The target is a bacterial diaminopimelate epimerase.

Target sequence: MDTLRLPLSGNPTATGMGNPHCTFFVENADHVDLERIAPKFENHNLFPERTNVQFAHIAAKNHLRMRVWERGVGVTLASGSSSCAAAVAAARLELTDRKVKIDLDGGTIYVDWRKDGVWMSGDTMHVYTGNLVPQFLKSLG

Starting binder, a 68-residue miniprotein: GQRVTARKARPGVAELTYEVDGVVQATFEFDVNENAVVISRDGYLVVYDSATGEFDIYYSPLFRRRRR

Here is the predicted structure of the unmutated complex.
Amino acid sequence: MDTLRLPLSGNPTATGMGNPHCTFFVENADHVDLERIAPKFENHNLFPERTNVQFAHIAAKNHLRMRVWERGVGVTLASGSSSCAAAVAAARLELTDRKVKIDLDGGTIYVDWRKDGVWMSGDTMHVYTGNLVPQFLKSLG
Amino acid sequence: GQRVTARKARPGVAELTYEVDGVVQATFEFDVNENAVVISRDGYLVVYDSATGEFDIYYSPLFRRRRR
């Protein structure tokens, strides 16, 4: 996988994860207006097939806070490939080690860039418990 | 707030719709006569126990898919 610093405003890093990624390391990702800023990078002519765009900041040692603008979608809560791309970019820039915790709008993904590949894990959150009542179940017959 | 609604999709099959603040987050279909584990493309998973009629919904960013 290839990583490249780009000659664009904000000095982003391009990373390939089977799809293109453009990662910015900023002072505070929560202060970035994705809707205003990300489209011009998604659609930049350096990316003939467009690119995913993410903005991250170093929240603590080996800990990134990140916001994601997905190619063709816009703002999203989470992305596995964007997390891997950002972790690789951060490690190559020596901003983090190869094992990184990434906080996204929609949860946390852990990335471990090993010699045999890039590995992900994440928390599963229980969000609802319910019960289908007998009258409803019987009605399905 | 959170809400789940259920309807008949077809004989023996329920469709659950999970909403937060009036916005649909996920839908699931399963045969109510069998235990089920169903993953939604939006990062949600439902586990259904046919013996009790109970279901649990889970979220993980790892289950979310960017494309159909």

Every structure and binding outcome described here is computed rather than measured.

## Mutant 1

According to the prediction, Ala6→Val, Phe55→Leu and Ile57→Tyr make the binder far worse at holding the target. In the starting design, which remains the parent sequence, binder Phe55 and Ile57 pair backbones with the target's strand and pack against its Tyr128, while binder Ala6 touches target Phe136. The mutant cannot be placed reliably, so the responsible substitution is unknown.

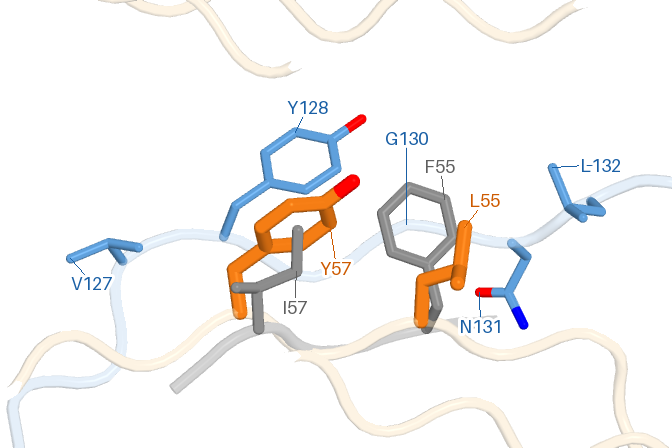
Phe55→Leu and Ile57→Tyr near target Val127, Tyr128 and Leu132, with old side chains gray, new ones orange and target residues blue. Each close-up shows one of several predicted models, with close polar atoms joined by dashes; only those that persist from model to model count as bonds in the text.

## Mutant 2

The substitutions are Gln2→Pro, Arg7→Glu and Pro61→Glu, and predicted binding holds. Proline gives up a hydrogen bond to the backbone of target Val127 but still packs on target Tyr128. Binder position 7 hardly reaches the target, and Glu61 trades target Gly107 and Ile109 for Gly106. These positions seem tolerant; the parent sequence stays.

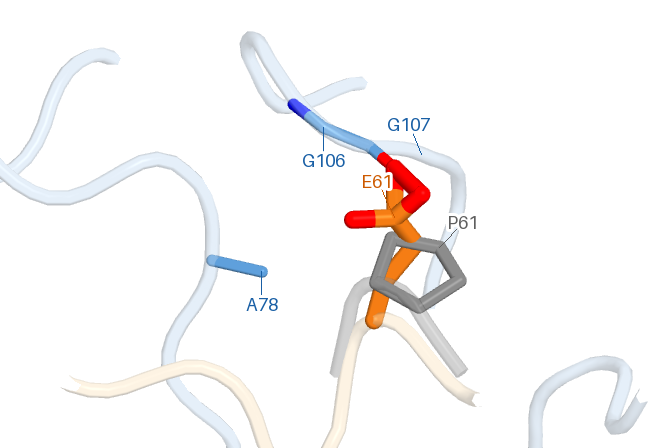
Pro61→Glu near target Gly106 and Gly107, with the old binder overlaid on the new pose.

## Mutant 3

For Gln2→Glu, Arg7→Val and Tyr44→Phe, the computed result is parity with the parent sequence, which is kept. The hydrogen bond from binder position 2 again seems dispensable. Binder Phe44 packs on target Val127 as tyrosine does, suggesting that the hydroxyl adds little.

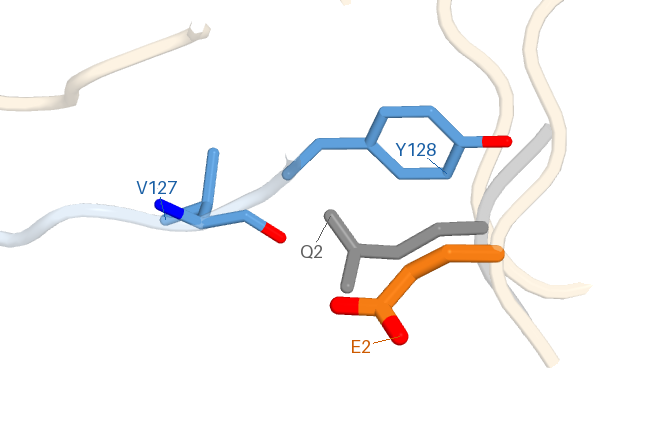
Gln2→Glu beside target Val127 and Tyr128.

## Mutant 4

Carrying Gln2→Pro, Pro11→Lys and Glu54→Arg, this mutant is predicted to bind more strongly than the parent sequence, and replaces it. Binder Lys11 reaches target Gly141, and binder Arg54 lies against target Thr129, where their predecessors only graze the surface. Since Pro2 also appears in a neutral mutant, these long, positive side chains are the likelier contributors.

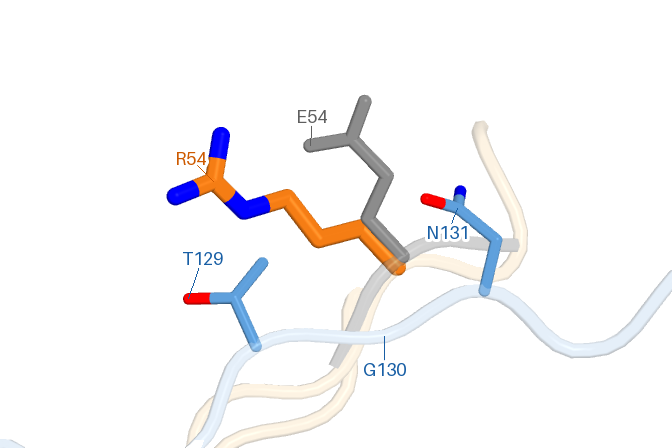
Glu54→Arg beside target Thr129, Gly130 and Asn131.

## Mutant 5

With Tyr18→Phe, Ile57→Asn and Phe63→Tyr, predicted binding goes down, and the parent sequence stands. No dependable pose emerges. In the parent, binder Tyr18 and Ile57 both cover target Val127 and Tyr128, while binder Phe63 is peripheral. Polar asparagine plausibly suits that hydrophobic patch poorly, though it is not tested alone.

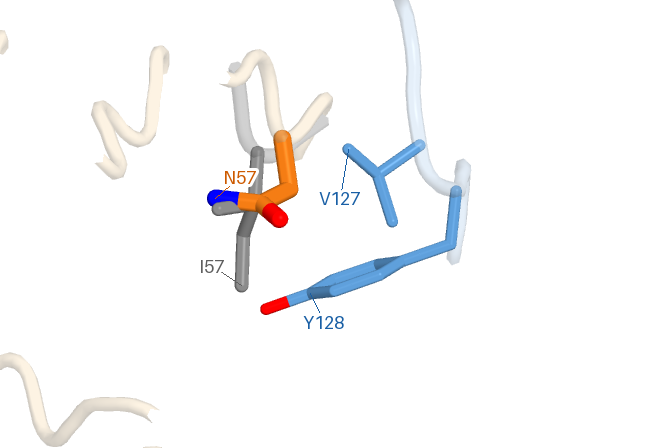
Ile57→Asn beside target Val127 and Tyr128.

## Mutant 6

With Val4→Ala, Ala14→Val and Ile39→Glu in place, the modelled binder outbinds the parent sequence and succeeds it. Binder positions 4 and 14 keep their respective target partners, Tyr128 and Phe136. Where isoleucine has no lasting contact, Glu39 hydrogen-bonds to target Ser79 and the backbone of Gly80 and Ser81, despite the like charge of nearby Glu70.

The binder also shifts, so that its Val37 pairs backbones with target Met17 while its Tyr59 leaves target Gly106. This new anchorage may explain the gain.

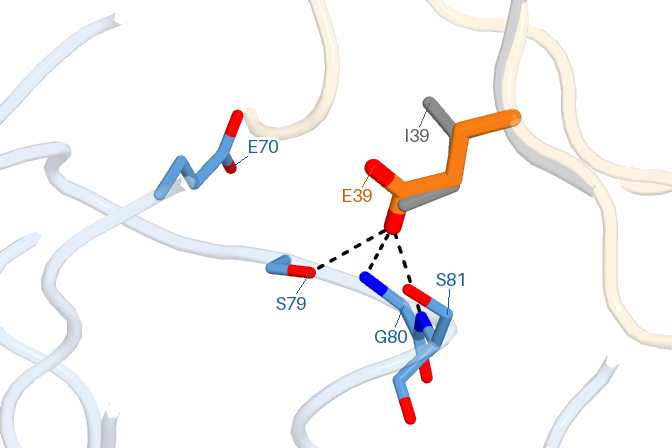
Ile39→Glu near target Glu70, Ser79, Gly80 and Ser81, with the old binder overlaid on the new pose.

## Mutant 7

According to the prediction, Arg41→Glu, Gly53→Ala and Asp56→Asn make the binder far better at holding the target, and this becomes the parent sequence. Binder position 41 makes no lasting contact either way. Ala53 keeps its backbone bond to target Leu132 and adds methyl packing there. Asn56 retains hydrogen bonds to target His126 and Thr129 and also meets Trp119.

Binder Arg54 now hydrogen-bonds to the backbone of target Asp116. Removing the negative charge at position 56 may ease the approach to that acidic loop, though the three substitutions are not separated.

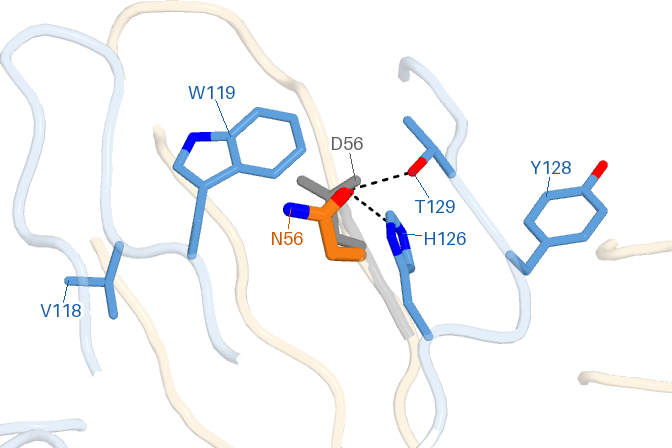
Asp56→Asn among target Trp119, His126 and Thr129.

## Mutant 8

The substitutions are Pro2→Gln, Asn56→Asp and Pro61→Glu, and predicted binding worsens, leaving the parent sequence unchanged. Binder Asp56 keeps its hydrogen bonds but loses target Trp119, and binder Arg65 releases target Thr76 and Ala78. Positions 2 and 61 appear tolerant in mutant 2, so suspicion falls on the returning aspartate.

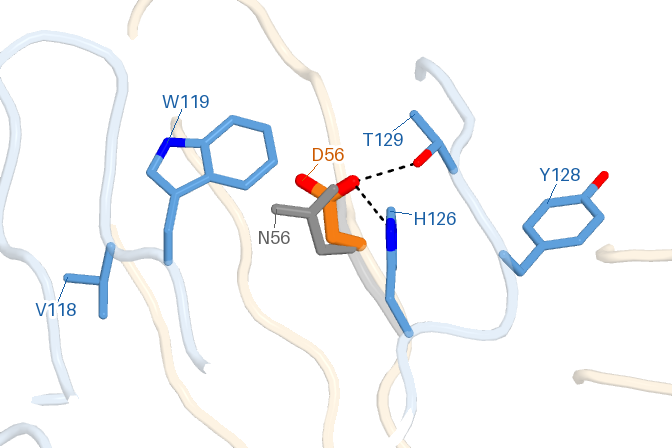
Asn56→Asp among target Trp119, His126 and Thr129.

## Mutant 9

For Ala4→Val, Arg54→Glu and Asn56→Asp, the computed result is a large loss relative to the parent sequence, which is kept. Binder position 4 still touches target Tyr128. The parent's Arg54 forms a salt bridge with target Asp116 and packs on Trp119; glutamate does neither. Adding acidic side chains at both 54 and 56 probably disfavors this negatively charged corner of the target.

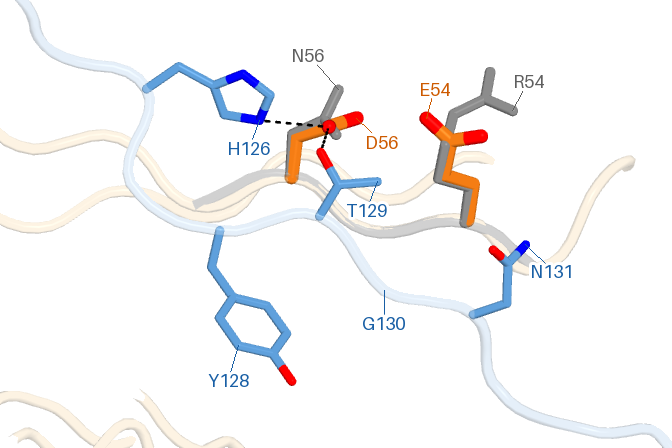
Arg54→Glu and Asn56→Asp near target His126, Thr129 and Asn131, with the old binder overlaid on the new pose.

## Mutant 10

Carrying Val37→Asn, Glu39→Tyr and Asp49→Asn, this mutant is predicted to bind far less strongly than the parent sequence and is set aside. Binder Asn37 keeps the pairing with target Met17 but loses Cys84. Tyr39 still hydrogen-bonds around target Ser79. Asn49 bonds to the backbone of target Asp116, while binder Arg54 stops doing so. With so much retained, the contacts explain the size of the loss poorly.

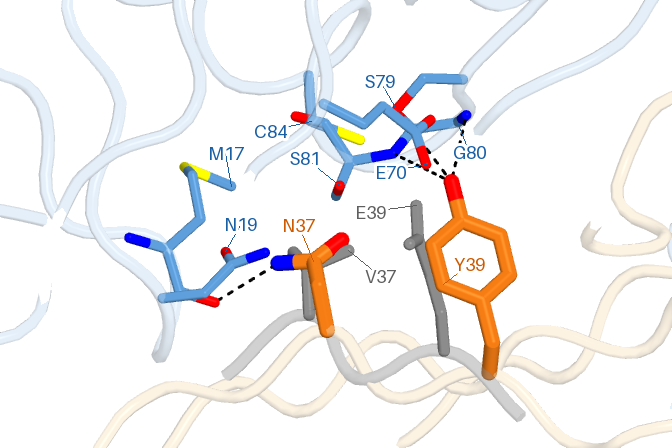
Val37→Asn and Glu39→Tyr near target Met17, Ser79, Ser81 and Cys84.

## Mutant 11

With Arg7→Phe, Val37→Ala and Arg65→Asn, predicted binding stays put, as does the parent sequence. Binder Phe7 remains peripheral. Ala37 preserves valine's contacts with target Met17, Ser81 and Cys84, so a smaller nonpolar residue seems sufficient. Asn65 gives up the salt bridge to target Glu70 without evident cost: not every ion pair matters.

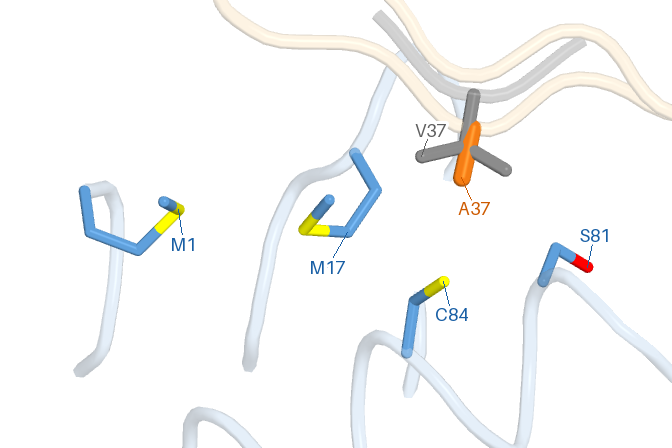
Val37→Ala beside target Met17, Ser81 and Cys84.

## Mutant 12

With Arg3→Lys, Glu39→Ser and Leu62→Ile in place, the modelled binder falls far short of the parent sequence and is dropped. Binder position 3 stays marginal. Ser39, probably too short, loses the bonds to target Ser79 and Ser81. The pose shifts, binder Val37 leaves target Met17, and binder position 62 moves from target Ala78 and Gly106 to Ile109 and Ser121. The anchorage gained in mutant 6 is undone.

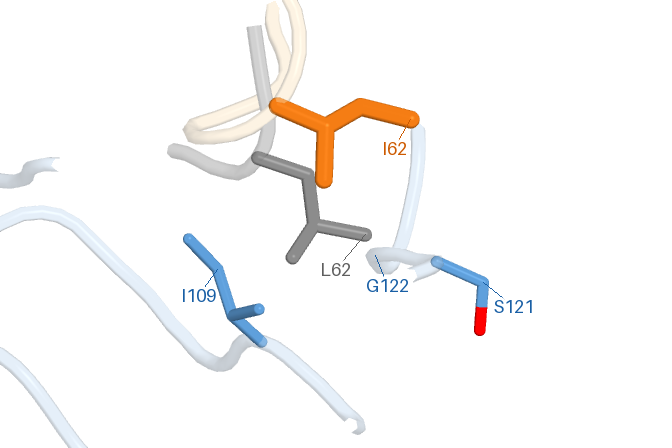
Leu62→Ile near target Ile109, Ser121 and Gly122, with the old binder overlaid on the new pose.

## Mutant 13

According to the prediction, Asp49→Phe, Arg54→Phe and Leu62→Tyr make the binder worse at holding the target, so the parent sequence stays. Binder Phe49 spreads across target Asp116 to Trp119, and Tyr62 exchanges target Ala78 for Leu77. Phe54, however, only brushes the surface. The added aromatic packing apparently does not repay the loss of arginine's salt bridge and hydrogen bond.

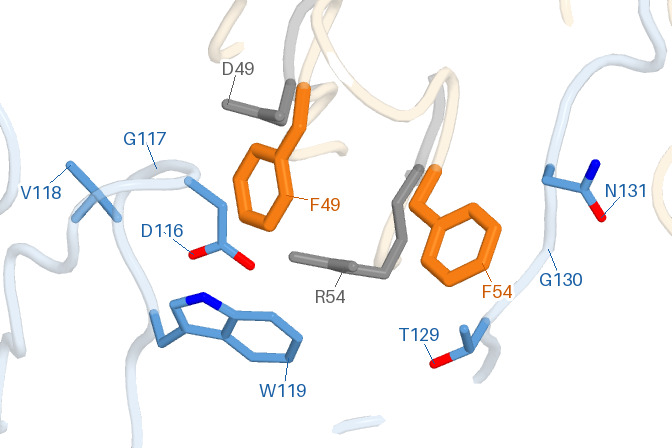
Arg54→Phe and Asp49→Phe near target Asp116, Trp119 and Thr129.

## Mutant 14

The substitutions are Lys11→Leu, Leu45→Ile and Phe55→Arg, and predicted binding worsens greatly; none is kept. Binder positions 11 and 45 retain their partners. Arg55 preserves the backbone pairing with target Gly130, but replaces ring packing on target Tyr128 with a hydrogen bond and loses Asn131. A charged group is probably a poor match for the surface between the target's Tyr128 and Leu132.

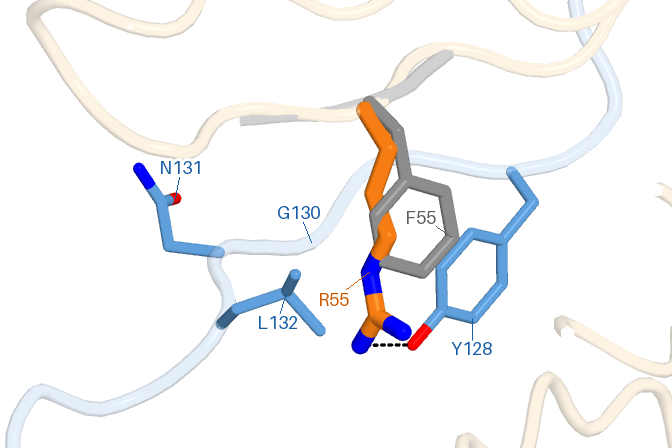
Phe55→Arg among target Tyr128, Gly130, Asn131 and Leu132.

## Mutant 15

For Arg3→Ala, Arg54→Val and Leu62→Asp, the computed result is a large loss, and the parent sequence stands. Binder position 3 remains marginal. Val54 is short and uncharged, and loses target Asp116 and Trp119, while Asp62 largely withdraws from target Ala78 and Gly106. Either loss could matter.

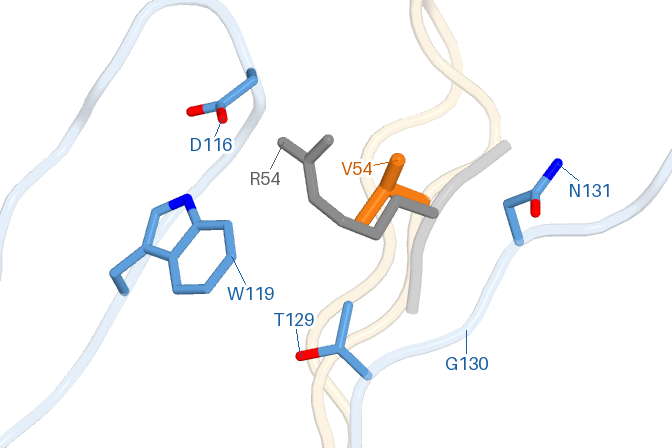
Arg54→Val near target Asp116, Trp119 and Thr129.

## Mutant 16

Carrying Arg7→Phe, Val37→Ser and Phe55→Met, this mutant is predicted to bind far less strongly than the parent sequence, which is retained. Its placement is too uncertain for contacts to be read. Phe7 is tolerated in mutant 11, which points to polar serine at the parent's contact with target Met17, the missing ring at binder position 55, or both.

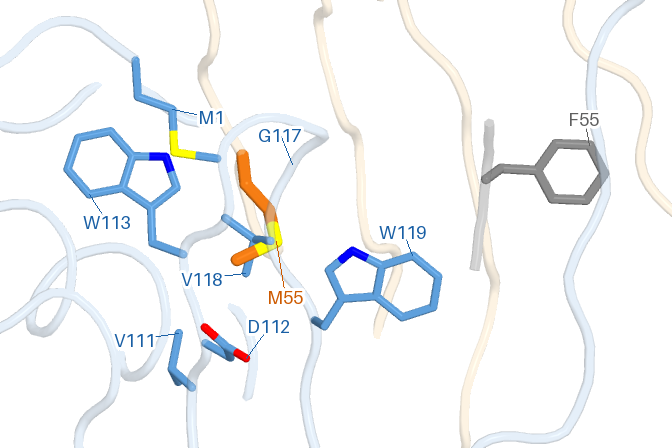
Phe55→Met, with the mutant overlaid on the parent's pose and target Trp113, Val118 and Trp119 among the residues drawn.

## Mutant 17

With Gly12→Ser, Tyr58→Ile and Tyr59→Phe, predicted binding goes down sharply, and the parent sequence stays. Binder Ser12 loses glycine's backbone bond to target Leu140. Ile58 lacks tyrosine's reach and hydroxyl, and loses the packing and hydrogen bond at target Met120. Phe59 still pairs with target Met125, but the binder shifts and its Val37 leaves target Met17. Blame cannot be narrowed further.

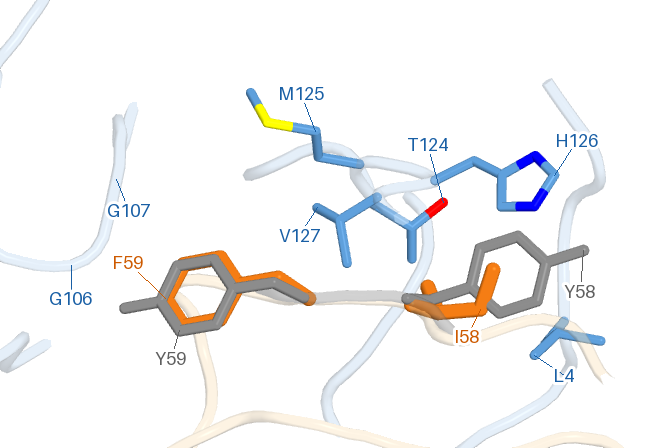
Tyr58→Ile and Tyr59→Phe near target Gly106, Thr124, Met125 and His126, with the old binder overlaid on the new pose.

## Mutant 18

With Val37→Ala, Glu39→Leu and Ile57→Val in place, the modelled binder badly underperforms the parent sequence and is not kept. Binder Ala37, tolerated earlier, retains its contacts, as does Val57. Leucine at 39 cannot make glutamate's hydrogen bonds to target Ser79 and Ser81, making it the leading suspect even though it removes a like charge beside target Glu70.

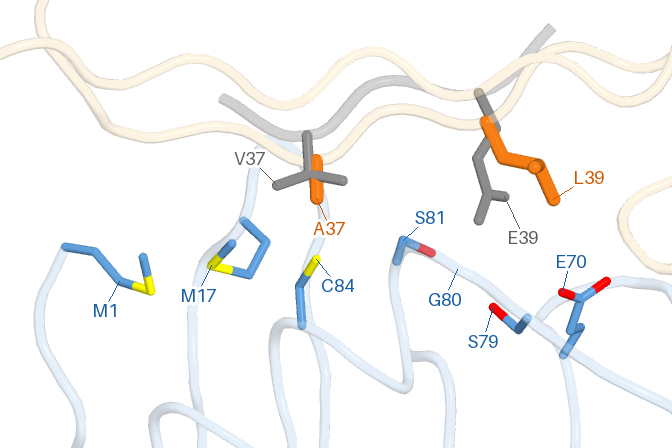
Val37→Ala and Glu39→Leu near target Met17, Glu70, Ser79 and Ser81.

## Mutant 19

According to the prediction, Ala53→Gly, Arg54→Thr and Asn56→Asp make the binder far worse at holding the target, and the parent sequence stands. Gly53 loses its packing on target Leu132, Thr54 trades target Asp116 for a hydrogen bond to Asn131, and Asp56 loses target Trp119. Binder Val37 also leaves target Met17, suggesting that these contact sites support one another.

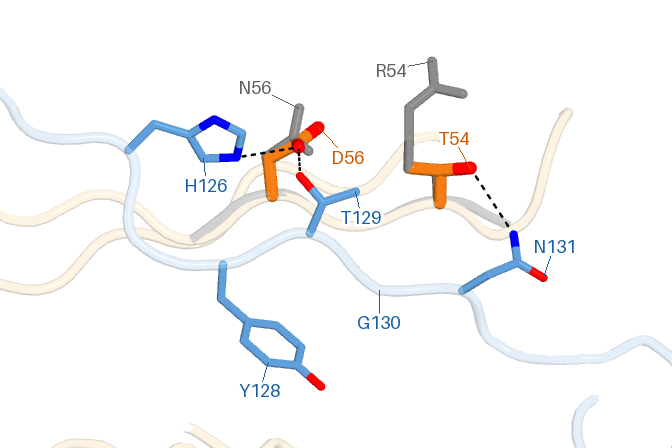
Arg54→Thr and Asn56→Asp near target His126, Thr129 and Asn131, with the old binder overlaid on the new pose.

## What the predictions favor

The best design is mutant 7, which also carries the substitutions of mutants 4 and 6. It is predicted to bind far better than the start, with a confidently modelled interface.

Final binder: GPRATARKARKGVVELTYEVDGVVQATFEFDVNENAVVESEDGYLVVYDSATARFNIYYSPLFRRRRR

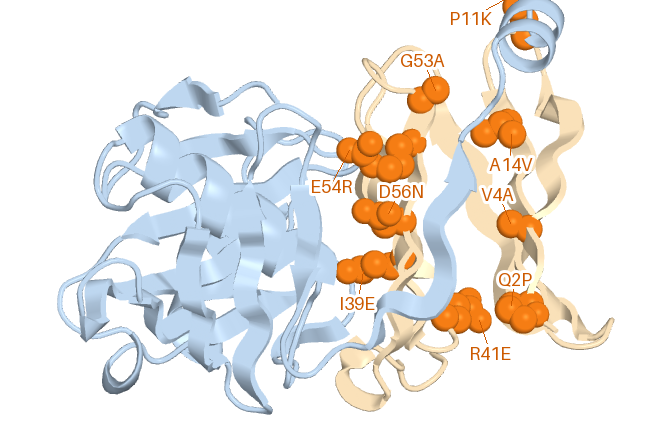
The final complex, with the target pale blue, the binder pale orange and side chains that differ from the start as orange spheres.

The predictions favor a binder strand, residues 53 to 59, paired with the target's Met125 to Leu132. Its side chains do different jobs: alanine at 53, phenylalanine at 55 and isoleucine at 57 cover target Leu132, Tyr128 and Val127, while arginine at 54 reaches target Asp116, neutral asparagine at 56 meets target Trp119, His126 and Thr129, and tyrosine at 58 reaches target Met120.

A further anchor calls for a small nonpolar residue at binder position 37 against target Met17, and glutamate at 39 bonding to target Ser79 and Ser81. Binder positions 2, 7, 61 and 65 appear more forgiving.

Because substitutions are tested in groups, these preferences are inferences. The predictions argue against acidic residues at binder positions 54 and 56, polar ones at 37 and 57, and replacing the binder's Glu39, Arg54 or Phe55, even when the replacement offers a new hydrogen bond.